Scientist: An aspartate sits in a loop of our target, a response regulatory domain-containing protein, with several nanobody side chains gathered around it. Here are the two chains, each numbered sequentially rather than by an antibody scheme.

Target: MSAPLALTVEDSTDQSALLRLLLEREGFEVFATADAESAIAAFAEISPSLAIIDLRLPGLTGEECSQRLRERFPDCFIVISSVLDPADYPEADAALPKPVTSAAMHELVVGLAA

Starting nanobody: QVQLQESGGGLVQPGGSLRLSCAASGFTFSNSYMYWVRQAPEKGLEWVSTISRSGRNTYYKDSVKGRFTVSRDNAKNTLYLQMNSLKPEDAAQYYCAKMRFIVTADGREYASRGQGTQVTVSS

Co-folded model of the target and the binder:
Amino acid sequence: MSAPLALTVEDSTDQSALLRLLLEREGFEVFATADAESAIAAFAEISPSLAIIDLRLPGLTGEECSQRLRERFPDCFIVISSVLDPADYPEADAALPKPVTSAAMHELVVGLAA
Amino acid sequence: QVQLQESGGGLVQPGGSLRLSCAASGFTFSNSYMYWVRQAPEKGLEWVSTISRSGRNTYYKDSVKGRFTVSRDNAKNTLYLQMNSLKPEDAAQYYCAKMRFIVTADGREYASRGQGTQVTVSS
Repeated sequence: MSAPLALTVEDSTDQSALLRLLLEREGFEVFATADAESAIAAFAEISPSLAIIDLRLPGLTGEECSQRLRERFPDCFIVISSVLDPADYPEADAALPKPVTSAAMHELVVGLAA
Repeated sequence: QVQLQESGGGLVQPGGSLRLSCAASGFTFSNSYMYWVRQAPEKGLEWVSTISRSGRNTYYKDSVKGRFTVSRDNAKNTLYLQMNSLKPEDAAQYYCAKMRFIVTADGREYASRGQGTQVTVSS
């Protein structure tokens, strides 16, 4: 029995480390990437059930990344996490505004982990 | 504007069954994870079940696992909850919900939920 896989797409080293810590506490394995291109390159090798994507990325945007994820993994739960006002987020399954807390992460994943 | 309308509740004896429906409009239903939540008097909202966009992945609160089945018909924009072997502790107002974009320390805010449908279980 394998743990569910979360993909993170976050160019900030500190934010990426925070996401990993919080997701691992919730029972997820984490595949962390710093940009959308790296995430897309990994699609042949991973099957994430959850993706947490920053909007402002070098190269391809978080919105473009989320569209590619949805096409490749139609049932992956897609979360946008940004410092921007959630009213400005593109369509996603949930918003996880920064700063991310352990309580918010827990509420996000309730009903997604087996 | 998101609209959700639940139906199918009622009064049943312990061990009985009910099938709840939720008609959805005002958003692209097939692109959304959907949820069943419930609320008993003087209690907060309690998560019951989750279903992925295609319906292939389903998740249940431990206390209903094996008794409840969530499903969806994306062609009809409809979400279902089949409830079997109902117990008195299942009595509640049941809501279908679309998760809100914002998850905070105070819990998730559902973008919308309908008016709910009452499930009552009595001997």

Colleague: That is the target's Asp75. The structures here are computed rather than measured, so every effect on binding is a prediction. The binder's CDR2 loop meets Asp75 through Ser52, Arg53, Ser54 and Arg56. Tyr33 in CDR1 lies against the target's Phe77 and Asp93, while CDR3 pairs with the target's backbone at Ala95.

Scientist: How does binding shift, if at all, with Ser52Arg and Arg56Ser together?

Colleague: It is predicted to shift downward. The binder's Ser52 hydrogen-bonds to Asp75, and Arg56 forms a salt bridge with it. After the swap, Arg52 only grazes the aspartate and Ser56 has no lasting contact, though Tyr59 gains one with the target's Ala113. Placement of the positive charge seems to matter, but the two mutations can't be judged separately here.

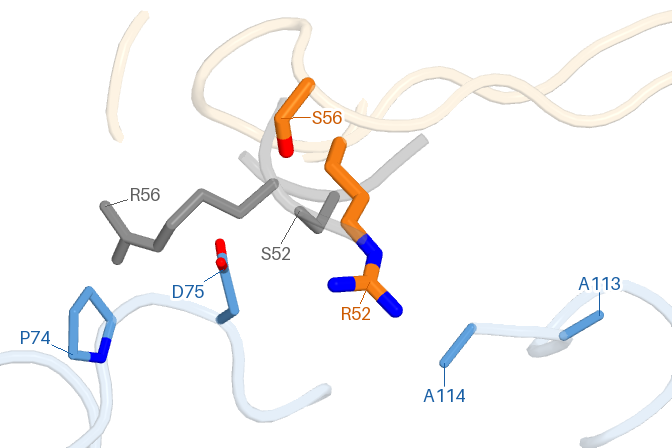
Ser52Arg and Arg56Ser, with old side chains in gray, new ones in orange, and the target's Pro74, Asp75, Ala113 and Ala114 in blue. Only one of the repeated predictions is pictured each time, with dashes for its possible hydrogen bonds; the text goes by what most predictions agree on, which may be fewer bonds.

Scientist: Explain briefly how Thr50Val changes binding.

Colleague: It leaves predicted binding about as is. Thr50 in CDR2 hydrogen-bonds to the backbone of the target's Gly111. Valine, similar in shape but lacking the hydroxyl, makes no steady contact, and some packing changes elsewhere. That bond appears to contribute little. The starting sequence remains the working design.

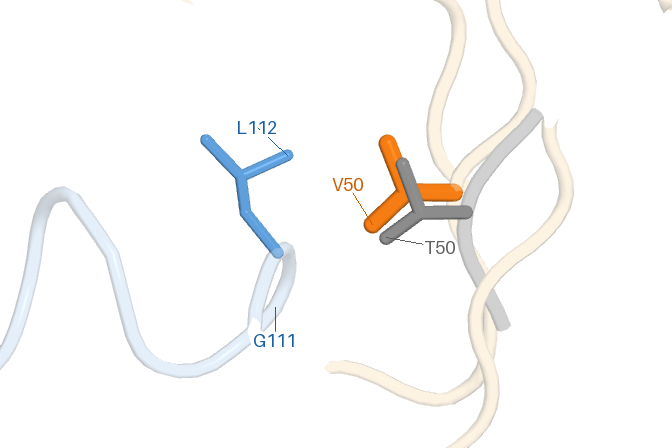
Thr50Val beside the target's Gly111 and Leu112.

Scientist: Any binding penalty or bonus from Tyr33Phe?

Colleague: A predicted bonus, and this variant becomes the working design. The tyrosine hydrogen-bonds to the backbone of Asp75 and rests against the target's Asp75, Phe77, Asp93 and Leu112. Phenylalanine gives up the bond and Leu112 but adds Cys76, while the binder's Asn57 now bonds to the Asp75 backbone. I infer that nonpolar packing matters more here than the hydroxyl.

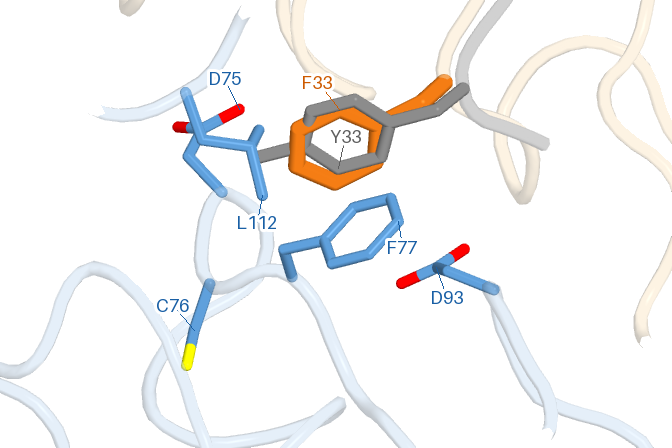
Tyr33Phe among the target's Asp75, Cys76, Phe77, Asp93 and Leu112.

Scientist: Suppose Phe33Asn is introduced. What happens to binding?

Colleague: It is expected to weaken greatly. The variant has no reliable pose, so I can't describe its contacts. A small polar amide probably cannot replace the ring's packing against the target's Cys76, Phe77 and their neighbors.

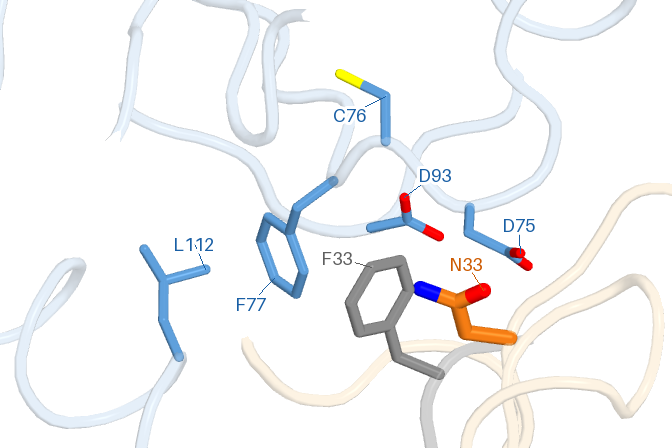
Phe33Asn with the target's Asp75, Cys76, Phe77, Asp93 and Leu112.

Scientist: Would Ser52Tyr be a gain or a loss?

Colleague: A large predicted loss. Tyrosine still touches Asp75 but lacks serine's hydrogen bond to it. The binder's Trp47 and Thr50 also lose the target's Gly111, and Asn57 loses its bond to Asp75, although new contacts form with the target's Arg70 and Ala114. The ring may be too bulky for a place where a short hydroxyl fits.

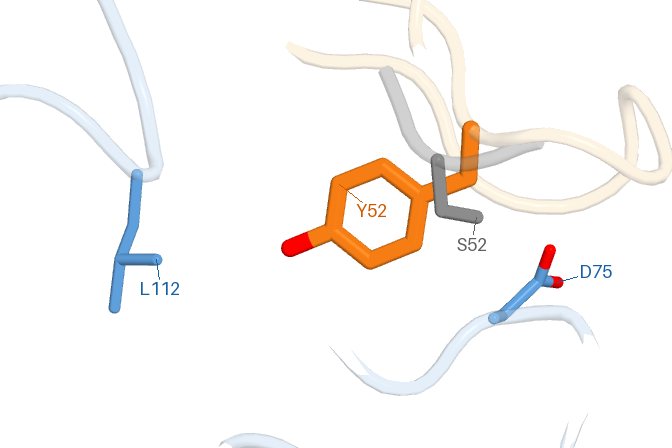
Ser52Tyr beside the target's Asp75 and Leu112.

Scientist: I only have budget for variants that improve binding. Does Phe33Asn with Asn57Phe qualify?

Colleague: It doesn't; computed binding falls steeply. Asn33 only brushes the target's Phe77 and Asp93. Phe57 leans on Asp75 in place of asparagine's hydrogen bond, and the backbone of the binder's Arg53 loses its bond to Asp75. Phe33Asn is damaging enough alone that this says little about Phe57.

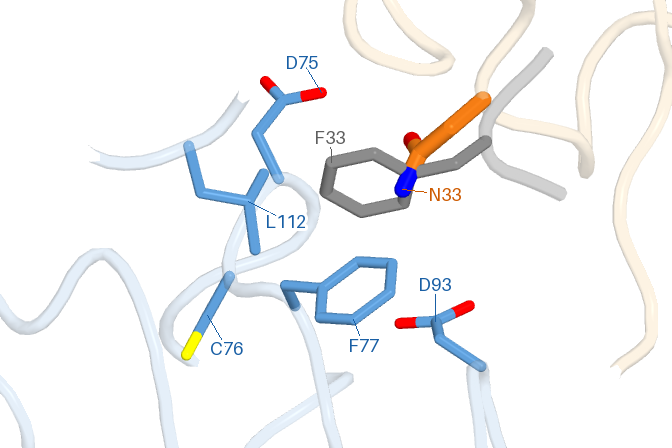
Phe33Asn in the double variant, with the target's Asp75, Cys76, Phe77, Asp93 and Leu112.

Scientist: Can you tell me whether binding shifts with Phe33Leu?

Colleague: It shifts upward in the prediction, and leucine joins the working design. It keeps the target's Phe77 and Asp93 but lets go of Asp75 and Cys76, and the binder moves. Its Tyr35 now hydrogen-bonds to the Asp93 backbone, Lys98 forms a salt bridge with the target's Glu91, and Met99 meets the target's Ala92. Thr50 loses its bond to Gly111, and the backbones of Arg53 and Ser54 lose theirs to Asp75. A smaller hydrophobic side chain may let the binder settle more favorably.

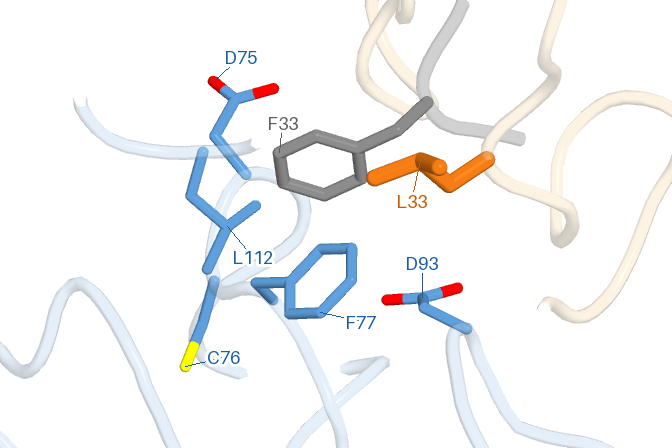
Phe33Leu among the target's Asp75, Cys76, Phe77, Asp93 and Leu112.

Scientist: What does Arg53Ser do to binding?

Colleague: It severely erodes predicted binding. The binder's Arg53 forms a salt bridge with the target's Asp93, hydrogen-bonds to the backbone at Pro74 and Cys76, and lies against Pro74 and Arg70. Serine holds none of these, and the binder adopts a different pose. Arginine's reach and bonding capacity apparently outweigh any repulsion from Arg70.

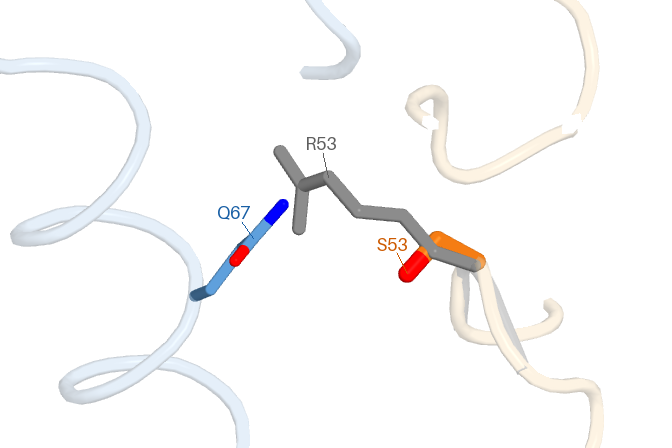
Arg53Ser with the target's Gln67, the old binder laid onto the new pose.

Scientist: Is there a penalty or a bonus from Ser54Thr with Asn57Val?

Colleague: A modelled bonus, and both enter the working design. Thr54 keeps serine's hydrogen bond to Asp75 and adds packing against the target's Pro74 and Asp75. Val57 rests on Asp75, which Asn57 by now scarcely reaches, and the binder's Arg56 packs there too. The branched side chains may enclose the loop more snugly, though neither can be credited alone.

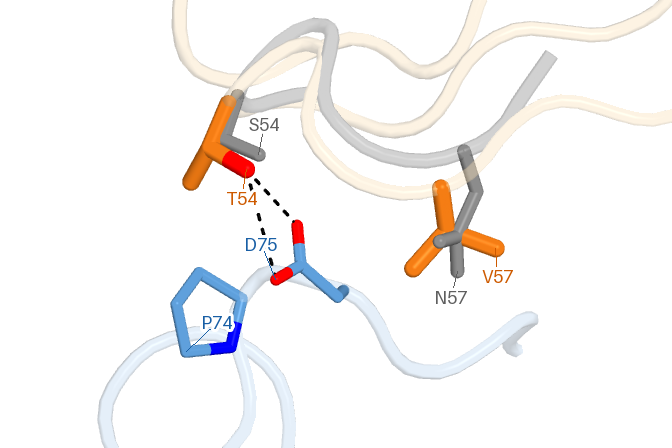
Ser54Thr and Asn57Val beside the target's Pro74 and Asp75.

Scientist: Suppose we introduce Arg100Lys. What happens?

Colleague: Little change is predicted, so arginine stays. Either residue at this CDR3 position pairs its backbone with the target's Asp93 and Ala95 and touches Glu107. Lysine loses the salt bridge to Glu107 and adds contact with Ala94, which suggests that this bridge is dispensable.

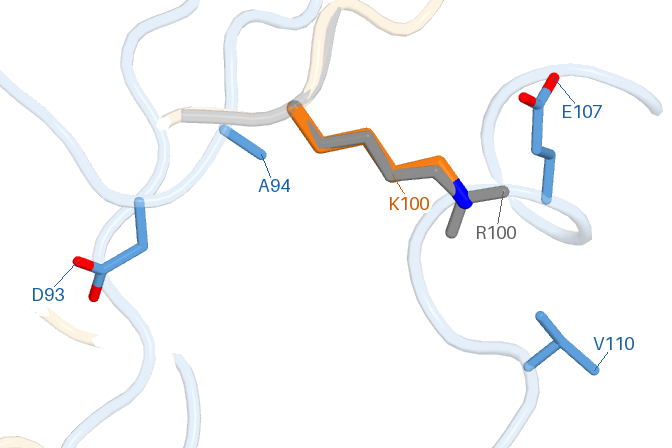
Arg100Lys with the target's Asp93, Ala94, Glu107 and Val110.

Scientist: Is Thr54Gln a gain or a loss for binding?

Colleague: A predicted loss. Glutamine still touches the target's Pro74, but it no longer packs against Asp75 and bonds to it only through its own backbone. The binder's Trp47 also loses Gly111. A short hydroxyl side chain seems better placed for the carboxylate than a long amide.

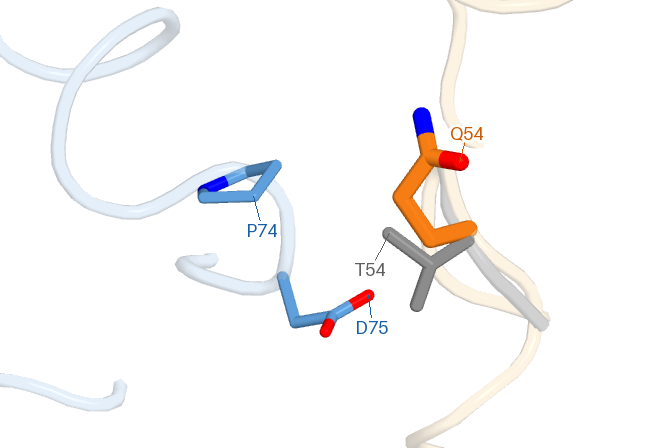
Thr54Gln beside the target's Pro74 and Asp75.

Scientist: On my budget for improvements only, does Val103Ala qualify?

Colleague: It doesn't; predicted binding is about flat. In the working design, Val103 of CDR3 touches only Ala104 on a target helix. Alanine just skims Ala104 and Glu107, so valine's extra bulk appears to add little.

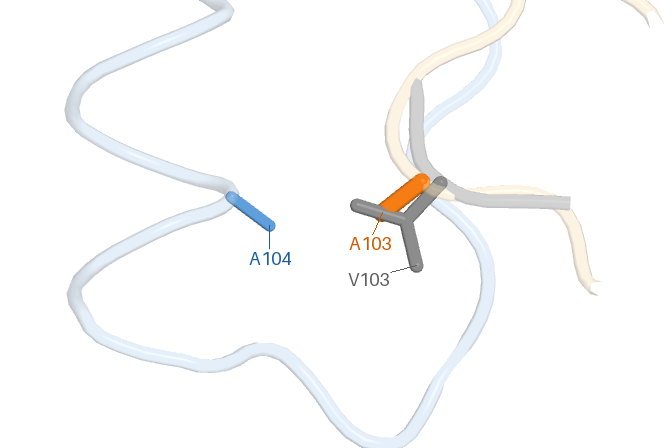
Val103Ala beside the target's Ala104.

Scientist: How does binding shift, if at all, with Arg56Ser alone?

Colleague: Sharply downward, by the prediction. Arg56 lies against Asp75 and forms a salt bridge with it. Serine offers a hydrogen bond instead, and the binder's Thr54 backbone also bonds to the aspartate. Those neutral bonds seem a poor substitute for arginine's charge and packing.

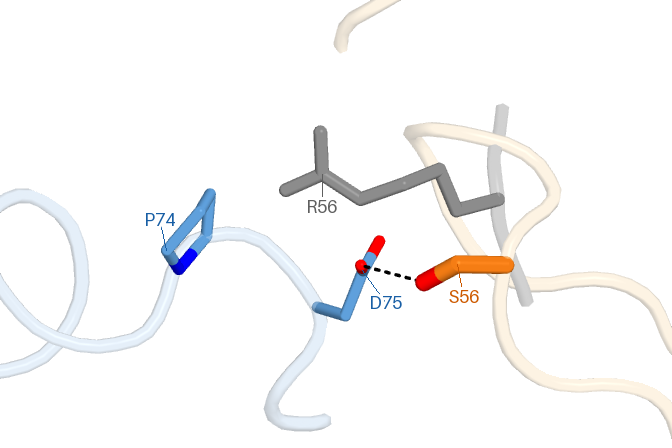
Arg56Ser beside the target's Pro74 and Asp75.

Scientist: Explain how Arg56Gly with Arg100Asp changes binding.

Colleague: The pair heavily erodes computed binding. Gly56 hardly reaches Asp75, and Asp100 loses arginine's backbone pairing and its bridge to the target's Glu107, which might repel the new negative charge. The pose shifts, with the binder's Tyr35 leaving Phe77 and Asp93 while its Phe101 gains Ala92 and a backbone bond to Ala95. Losing Arg56 could explain much of this, so the cost of Asp100 is uncertain.

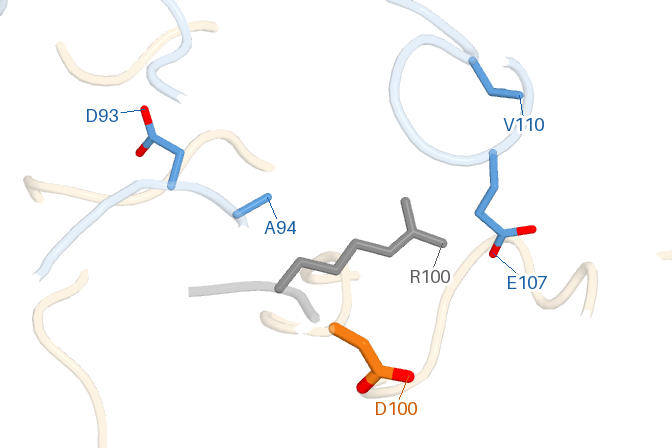
Arg100Asp with the target's Asp93, Ala94, Glu107 and Val110.

Scientist: Any penalty or bonus from Ser32Gly?

Colleague: A large predicted penalty. Ser32 in CDR1 only grazes the target's Glu91, and glycine makes no stable contact, so the contacts don't explain it. Glycine might loosen the loop that positions Leu33, but that is conjecture.

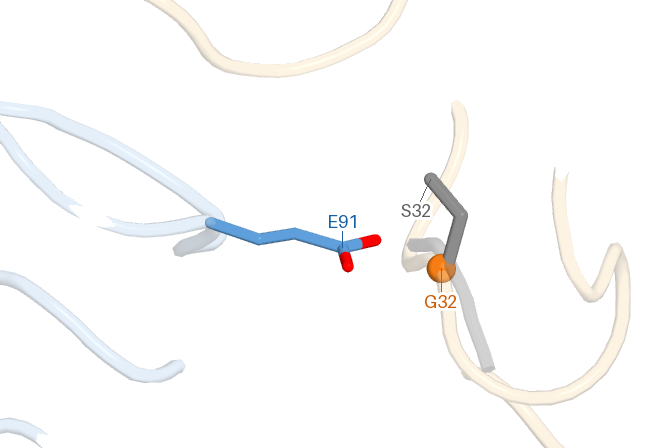
Ser32Gly beside the target's Glu91.

Scientist: Suppose Leu33Phe goes into the working design. What happens to binding?

Colleague: It is expected to weaken. The ring regains the target's Asp75 and Cys76, and the binder's Thr54 gains a backbone bond to Asp75. But the pose shifts, Tyr35 loses Phe77 and Asp93, and Met99 loses Ala92. This supports the idea that leucine helps through what it lets other binder residues reach.

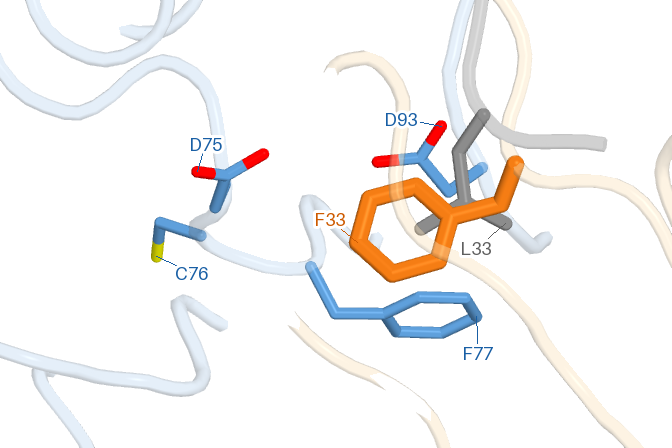
Leu33Phe among the target's Asp75, Cys76, Phe77 and Asp93.

Scientist: Which design ranks highest overall?

Colleague: The one carrying Tyr33Leu, Ser54Thr and Asn57Val. It is predicted to bind far better than the start, with a confidently modelled interface.

Its sequence is: QVQLQESGGGLVQPGGSLRLSCAASGFTFSNSLMYWVRQAPEKGLEWVSTISRTGRVTYYKDSVKGRFTVSRDNAKNTLYLQMNSLKPEDAAQYYCAKMRFIVTADGREYASRGQGTQVTVSS

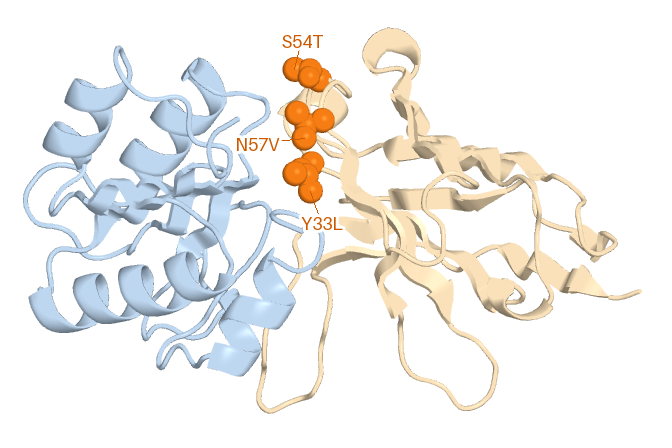
The whole final complex, with the target in pale blue, the binder in pale orange and side chains that differ from the start as orange spheres.

Scientist: So what does this target want from a binder?

Colleague: The predictions favor surrounding its Asp75 with short hydroxyl side chains at binder positions 52 and 54 and an arginine at 56, with Thr54 and Val57 favored as a pair. They also favor arginine at 53, reaching the target's Asp93 and loop backbone. At binder position 33, facing Phe77, they prefer a moderately sized hydrophobic residue: leucine over phenylalanine, and phenylalanine over tyrosine.

In CDR3, Arg100 and Ile102 pair with the target's backbone around Ala95, while lysine at 100 or alanine at 103 is tolerated. The predictions argue against bulk at 52, glutamine at 54, asparagine at 33, glycine at 32, and giving up either arginine at 53 or 56.